Interviewer: Which surface of the target, a bacterial chalcone-flavonone isomerase family protein, does this nanobody cover?

Designer: A helical face and the strand beside it. All structures and outcomes here are computed, not measured.

Interviewer: The target sequence is: MAPLPKNPYLSFTGPAGVVVDLYDLTKPYAYENIFHVKMLAVGSFPSTEETFEKQLEKMGVFKEDLEATKAELAAHFEKTTLPYLFKEDFADKMVAQKAAARTKSKGIGGYRSERGA

The starting nanobody, numbered sequentially along its chain, is: QVQLQESGGGLVQAGGSLRLSCAASGRTRNIYMMGWFRQAPGTEREFVAAIFTLGGSTYYADSVKGRFTISIDKAKNTVYLQMNSLKPEDTAVYYCAASRVLRPYEGYAYWGQGTQVTVSS

This is the structural model for those sequences.
């Protein structure tokens, strides 16, 4: 995973010390005014070292639409995903789900990967 | 382009409350961040609060958290700053600011003329 920018583009602060940072990873698609809008949401929780990660993106965005597109992606994330991250039990469920995924991967006999931990 | 008009400043005793308003007019459709800054004599302008206009997330300077509340009425293109438990150190000119960029603490391109808030002890 490429290193993240030093500073997030936007942050959301929730209850009990939960923080969700959006990092702007948007890159030009070509020499002309066309971009791949890409942001990574990273959720941090005081109760665990595990993080939540979700990619927000839109392809083929003209330069004049960049800020509108980023604002719309951020607003959609705030409406649809952020409320679940702010629930009291989210961190415990996320940790349990990641542990279960590791067990399933071992049982299949495939390549082992311990992402996020 | 975008004009900002503050109102609601005045003189208030310590411990009191005041509500500032900032009405935005002109080309407001692509304003994604609105906020408040303040400046006391002999100091640099400092961030107070901001709101993400499309979402609703709010941002506060540490010095005002728990005492000030920023809100928006999208239908009126108006942002409010409810200031409670006021202290003499809150005395400043308060400026409304707006941005077409989603950055809560910097990069504001549009500014009001300011409204004086004076908190007496």
């Amino acid at each position: 995973m490429a290193p993240l920018p030093k500073n997030p583009y936007l942050s959301f602060t929730g209850p009990a010390g939960v923080v969700v940072d959006l990092y702007d990873l948007t890159k030009p698609y070509a020499y002309e005014n066309i971009f791949h809008v890409k942001m990574l949401a990273v959720g941090s929780f005081p109760s665990t070292e595990e993080t939540f990660e979700k990619q927000l993106e839109k392809m083929g965005v003209f330069k004049e639409d960049l800020e509108a597109t980023k604002a719309e992606l951020a607003a959609h994330f705030e409406k649809t995903t952020l409320p679940y991250l702010f629930k009291e039990d989210f961190a415990d469920k996320m940790v349990a789900q990641k542990a279960a995924a590791r067990t399933k991967s071992k049982g299949i006999g495939g390549y082992r990967s311990e992402r996020g931990a | 382009q975008v004009q900002l008009q503050e109102s609601g400043g005045g003189l208030v005793q310590a411990g009191g409350s005041l509500r500032l308003s900032c009405a935005a007019s002109g080309r407001t459709r692509n304003i994604y961040m609105m906020g408040w800054f303040r400046q006391a004599p002999g100091t640099e302008r400092e961030f107070v609060a901001a709101i993400f206009t499309l979402g609703g997330s709010t941002y506060y300077a540490d010095s005002v958290k728990g005492r000030f509340t920023i809100s928006i009425d999208k239908a009126k293109n108006t942002v409010y700053l409810q200031m409670n438990s006021l202290k003499p150190e809150d005395t400043a000119v308060y400026y409304c600011a707006a941005s077409r960029v989603l950055r809560p603490y910097e990069g504001y391109a549009y500014w009001g003329q300011g409204t004086q808030v004076t908190v007496s002890s």

What touches what?

Designer: The binder's Y32 in CDR1 lies against the target's helical E67, A68 and A71. In CDR2, F52 and L54 cover helix alanines, S57 hydrogen-bonds to E78, and Y59 to the strand backbone at S11. CDR3's L102 meets the strand's Y9 and L10. Edits are made to the binder's best design so far, the incumbent.

Interviewer: I only have budget for improvements. Does S57→H qualify?

Designer: It doesn't; predicted binding is flat. Histidine gives up serine's side-chain hydrogen bond to the target's E78 but gains one to T13's backbone, apparently an even trade. The incumbent stays.

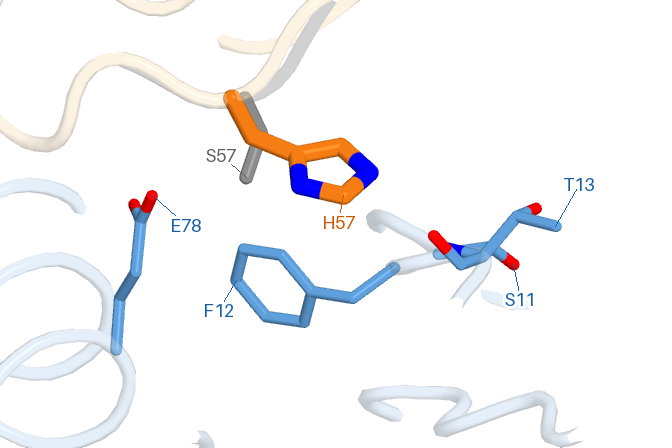
S57→H near target F12, T13 and E78, with the old side chain gray, the new orange and target residues blue. In every panel, a dashed line is a polar contact in that particular model; the text goes by what most predictions agree on, which may be fewer bonds.

Interviewer: Is G107→D better, worse or the same?

Designer: The same, as modelled, so it is dropped. Neither residue at this CDR3 position makes lasting contact with the target.

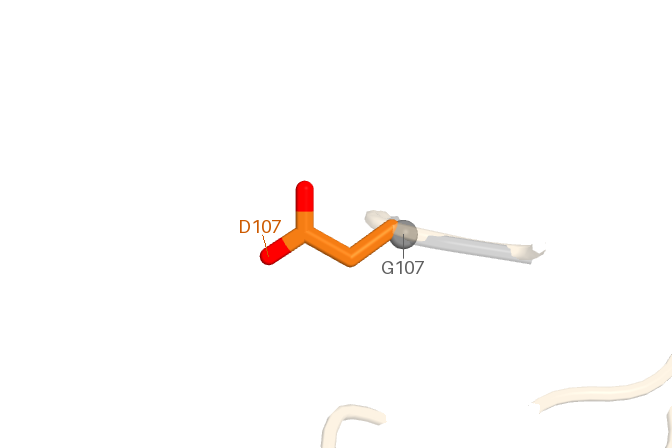
G107→D, with no target residue close enough to draw.

Interviewer: True or false: G56→Y with S57→Y strengthens binding.

Designer: False; predicted binding weakens. Y57 reaches the target's L82 and T13 but loses serine's side-chain bond to E78, while the binder's F52 leaves L10. Both rings together may crowd CDR2, despite their new contacts.

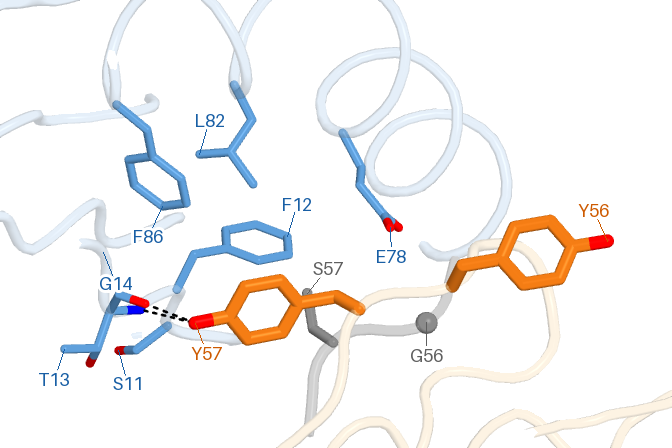
G56→Y and S57→Y near target F12, T13, E78 and L82.

Interviewer: How would M33→F change engagement?

Designer: It strengthens predicted engagement, making this candidate the incumbent. In CDR1, methionine only grazes the target's L10; phenylalanine rests against it, plausibly giving the leucine a firmer hydrophobic partner. The binder's F52 lets go of L10, and L102 gains a backbone hydrogen bond to E67.

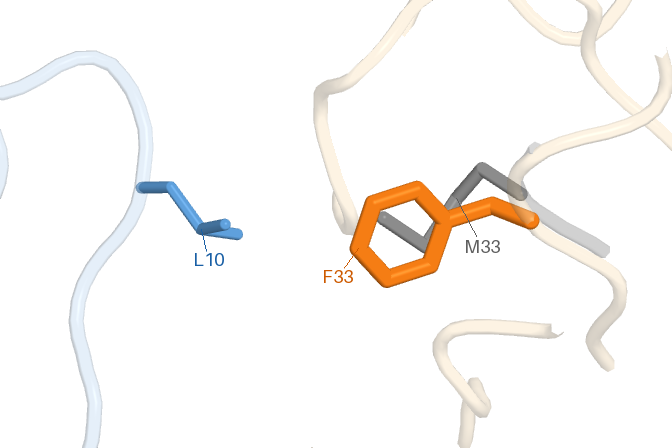
M33→F beside target L10.

Interviewer: Evaluate S57→N against the incumbent.

Designer: It is expected to underperform. Asparagine keeps the target's F12 contact but exchanges the side-chain bond to E78 for one to S11's backbone, seemingly a poorer deal.

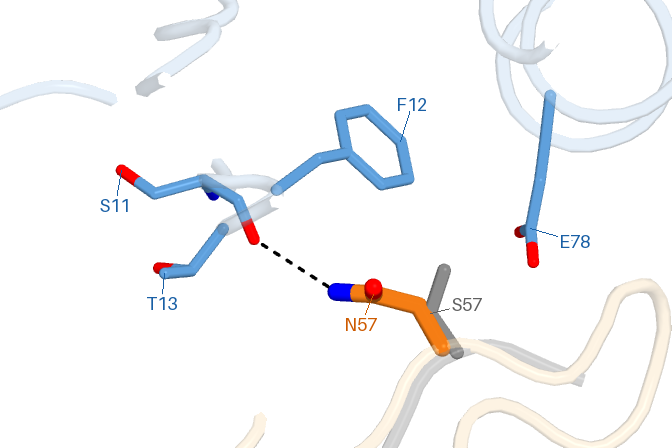
S57→N near target S11, F12 and E78.

Interviewer: Is F33→S bad news for binding?

Designer: Yes, very bad in the prediction. The candidate has no reliable placement on the target. Small, polar serine presumably cannot cover L10 as the ring does.

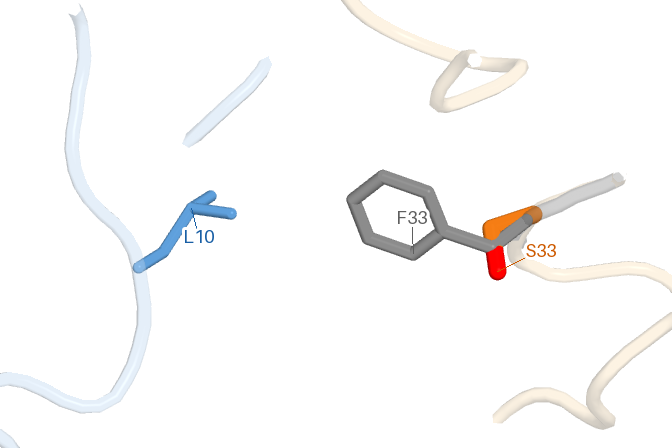
F33→S beside target L10, overlaid on the incumbent's pose.

Interviewer: Does G55→N earn a place in my budget?

Designer: No; predicted binding falls sharply, and the docking becomes uncertain. This CDR2 glycine just brushes the target's A75 and E78. There may be no room for a side chain, or the loop may need glycine's flexibility.

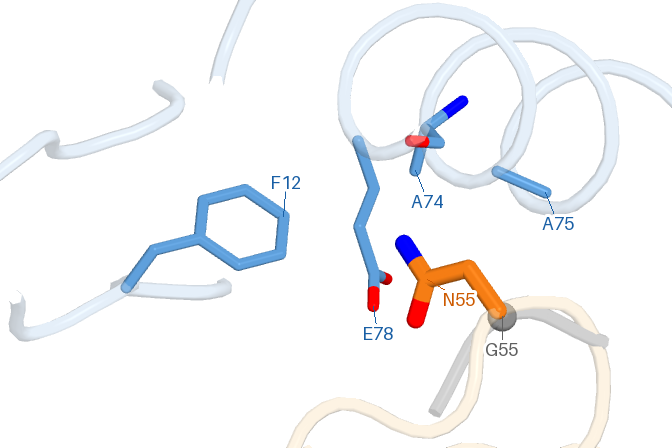
G55→N near target A75 and E78, overlaid on the incumbent's pose.

Interviewer: Is F33→M with L54→F better, worse or the same?

Designer: Far worse, as computed. F54 adds the target's E72 to leucine's A71 contact, but M33 loses hold of L10, and the binder's L102 loses its bond to E67. Restoring methionine undoes an earlier gain, so F54's own effect is unclear.

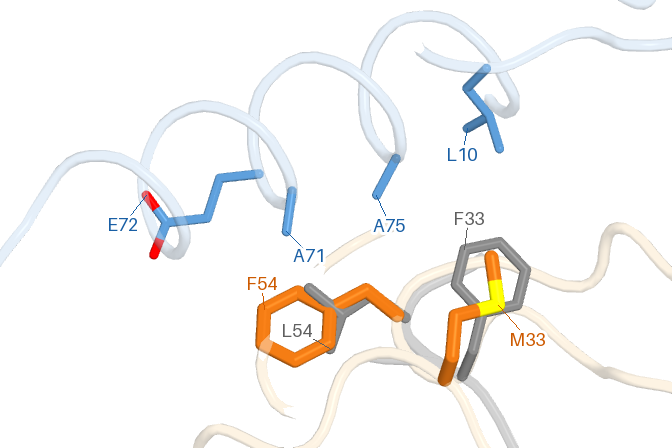
F33→M and L54→F near target L10, A71 and E72.

Interviewer: True or false: S57→H with L102→V strengthens binding.

Designer: True, predicted binding improves, and this becomes the incumbent. H57 touches the target's F12 and F86 and hydrogen-bonds to T13's backbone, keeping its own backbone bond to E78. The shorter V102 retains Y9 and L10 but releases E67, K70 and A71. The binder's F52 regains L10, and Y32 leaves E67 and A68. Histidine alone was neutral before F33 arrived, so valine may matter, but nothing isolates it.

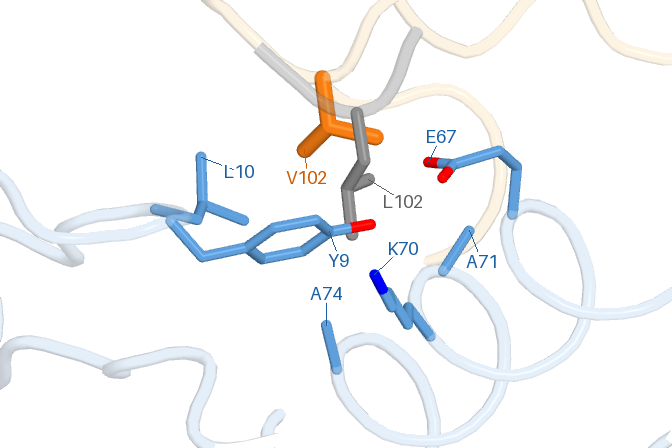
L102→V near target Y9, L10, E67 and A71.

Interviewer: How would Y32→Q with Y59→R change engagement?

Designer: It greatly weakens predicted engagement, leaving no dependable pose. The pair removes the ring against the target's A71 and the tyrosine bonded to S11's backbone. Flexible polar side chains may replace these poorly, though either edit could be responsible.

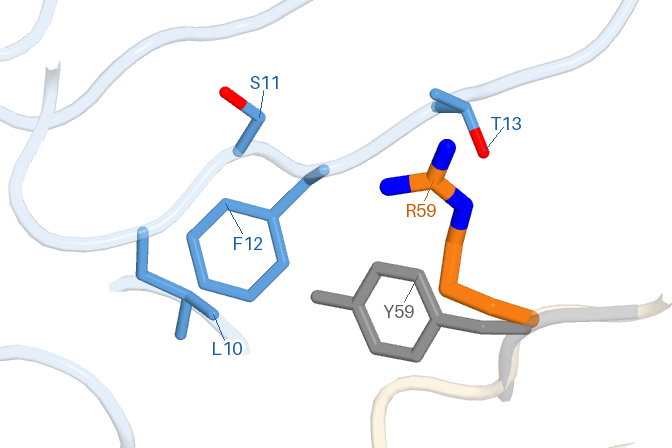
Y59→R near target L10, S11 and F12, overlaid on the incumbent's pose.

Interviewer: Evaluate Y59→D against the incumbent.

Designer: It is expected to underperform badly. Aspartate, probably too short, loses the bond to the target's S11. The binder's H57 also loses F86 and its T13 bond, suggesting that tyrosine helps seat CDR2 along the strand.

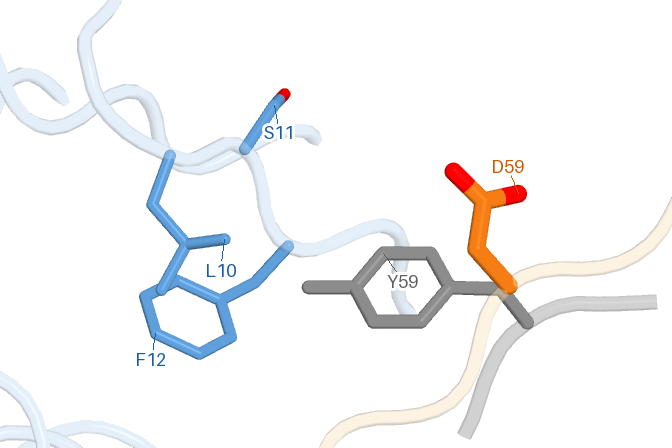
Y59→D near target L10, S11 and F12.

Interviewer: Is L54→N with V102→N bad news?

Designer: Yes, the predicted loss is large, with no convincing complex. Polar amides replace hydrophobic side chains against the target's A71 and E72, and against Y9 and L10. Burying them is probably costly, but their effects can't be separated.

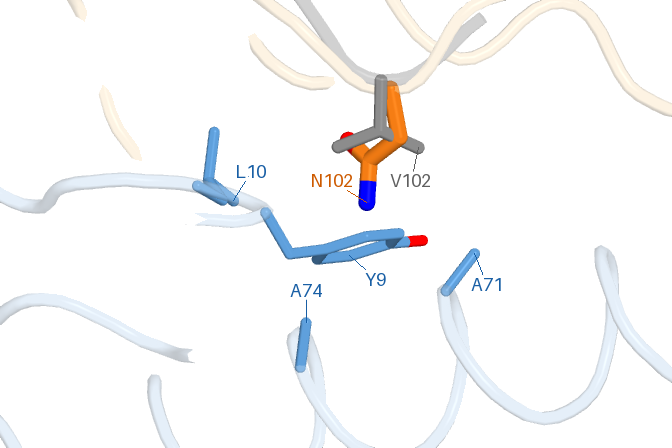
V102→N near target Y9 and L10, overlaid on the incumbent's pose.

Interviewer: Does G55→R qualify for the budget?

Designer: It doesn't; predicted binding drops steeply, and no trustworthy pose emerges. Arginine could in principle pair with the target's E78, but as with asparagine, losing glycine seems to be the problem.

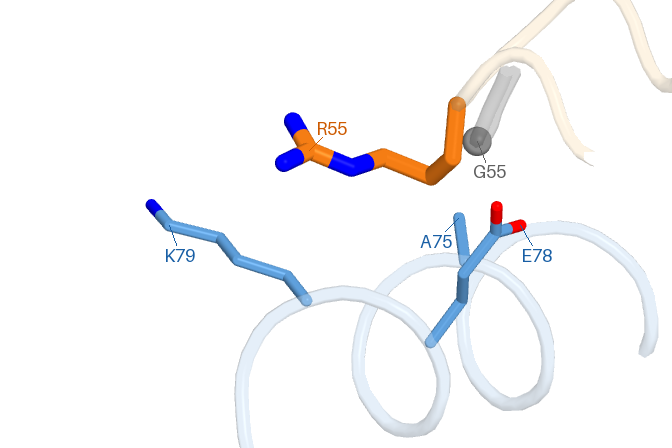
G55→R near target A75, E78 and K79.

Interviewer: Is Y32→N better, worse or the same?

Designer: Far worse, in the model. Tyrosine lies against the target's A71, whereas asparagine only skims A71 and E67. Alanine's small methyl group likely needs a broad partner to bury it.

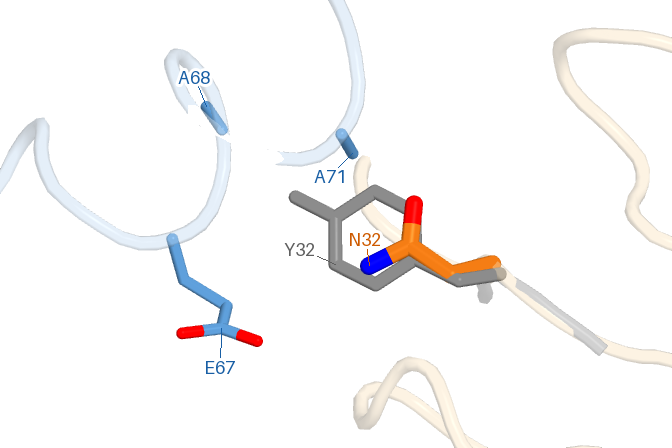
Y32→N near target E67, A68 and A71.

Interviewer: True or false: F33→L with V102→P strengthens binding.

Designer: False; predicted binding gets much weaker. Both positions lose the target's L10, though P102 keeps Y9. Uncovering that leucine is a plausible cause, and proline may also distort CDR3.

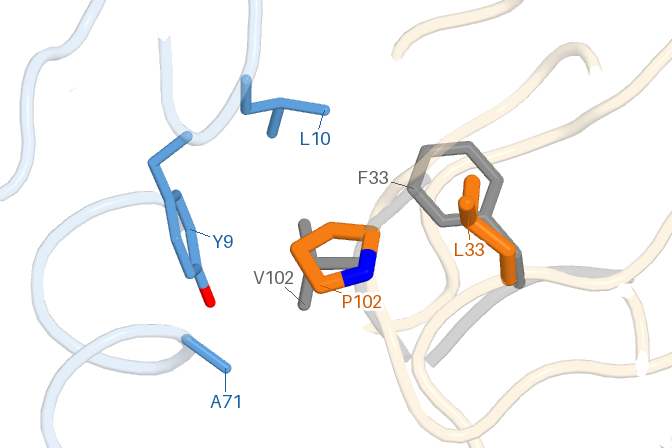
F33→L and V102→P near target Y9, L10 and A71.

Interviewer: How would G55→V with H57→T change engagement?

Designer: It severely weakens predicted engagement, and the binder's position becomes unclear. Threonine lacks the ring that reaches the target's F86, but the other replacements of G55 suggest valine alone could explain this.

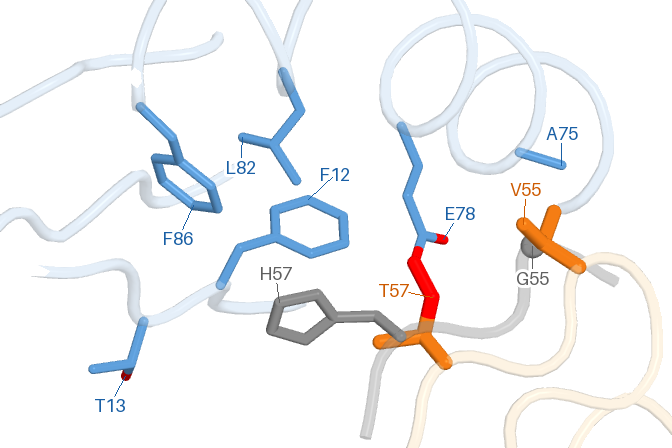
G55→V and H57→T near target F12, A75, E78 and F86.

Interviewer: Evaluate L54→R against the incumbent.

Designer: It is expected to underperform. Arginine forms a salt bridge with the target's E72 but gives up leucine's packing on A71 and E72. An exposed charge pair, competing with water, may not repay that loss.

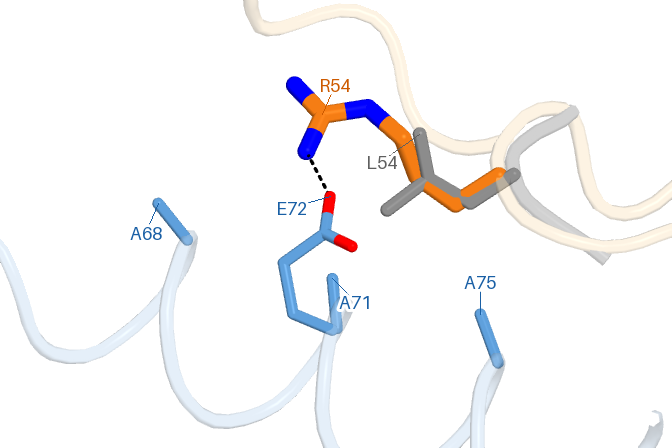
L54→R near target A71 and E72.

Interviewer: Is F33→Y bad news?

Designer: Yes, very bad as predicted, with no settled binding arrangement. Tyrosine adds only a hydroxyl, so the space beside the target's L10 may be too tight or too nonpolar for it.

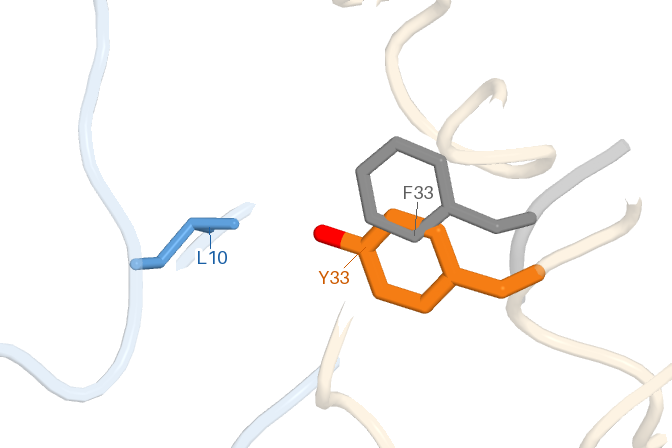
F33→Y beside target L10.

Interviewer: Which design comes out best overall?

Designer: The one carrying M33→F, S57→H and L102→V. Its predicted binding is far better than the start's, and its interface is confidently modelled. Its sequence is: QVQLQESGGGLVQAGGSLRLSCAASGRTRNIYFMGWFRQAPGTEREFVAAIFTLGGHTYYADSVKGRFTISIDKAKNTVYLQMNSLKPEDTAVYYCAASRVVRPYEGYAYWGQGTQVTVSS

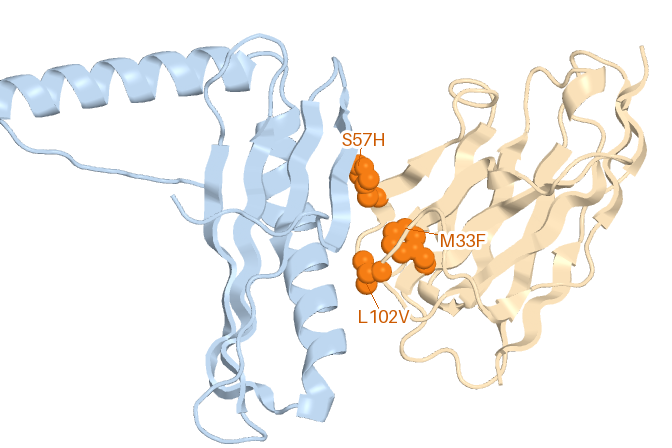
The final complex, with the target pale blue, the binder pale orange and changed side chains as orange spheres.

Interviewer: What does this target want from a binder?

Designer: The predictions favor hydrophobic cover for the target's Y9, L10 and helix alanines. On the binder, that means phenylalanine specifically at 33, F52 across L10, A74 and A75, Y32 and L54 against A71, and a compact nonpolar residue such as valine at 102. They also favor hydrogen bonds to the strand's backbone, from Y59 to S11 and, in the design with V102, from H57 to T13.

They disfavor replacing G55, shortening the tyrosines at 32 or 59, putting polar groups against L10, and trading packing at 54 for a salt bridge.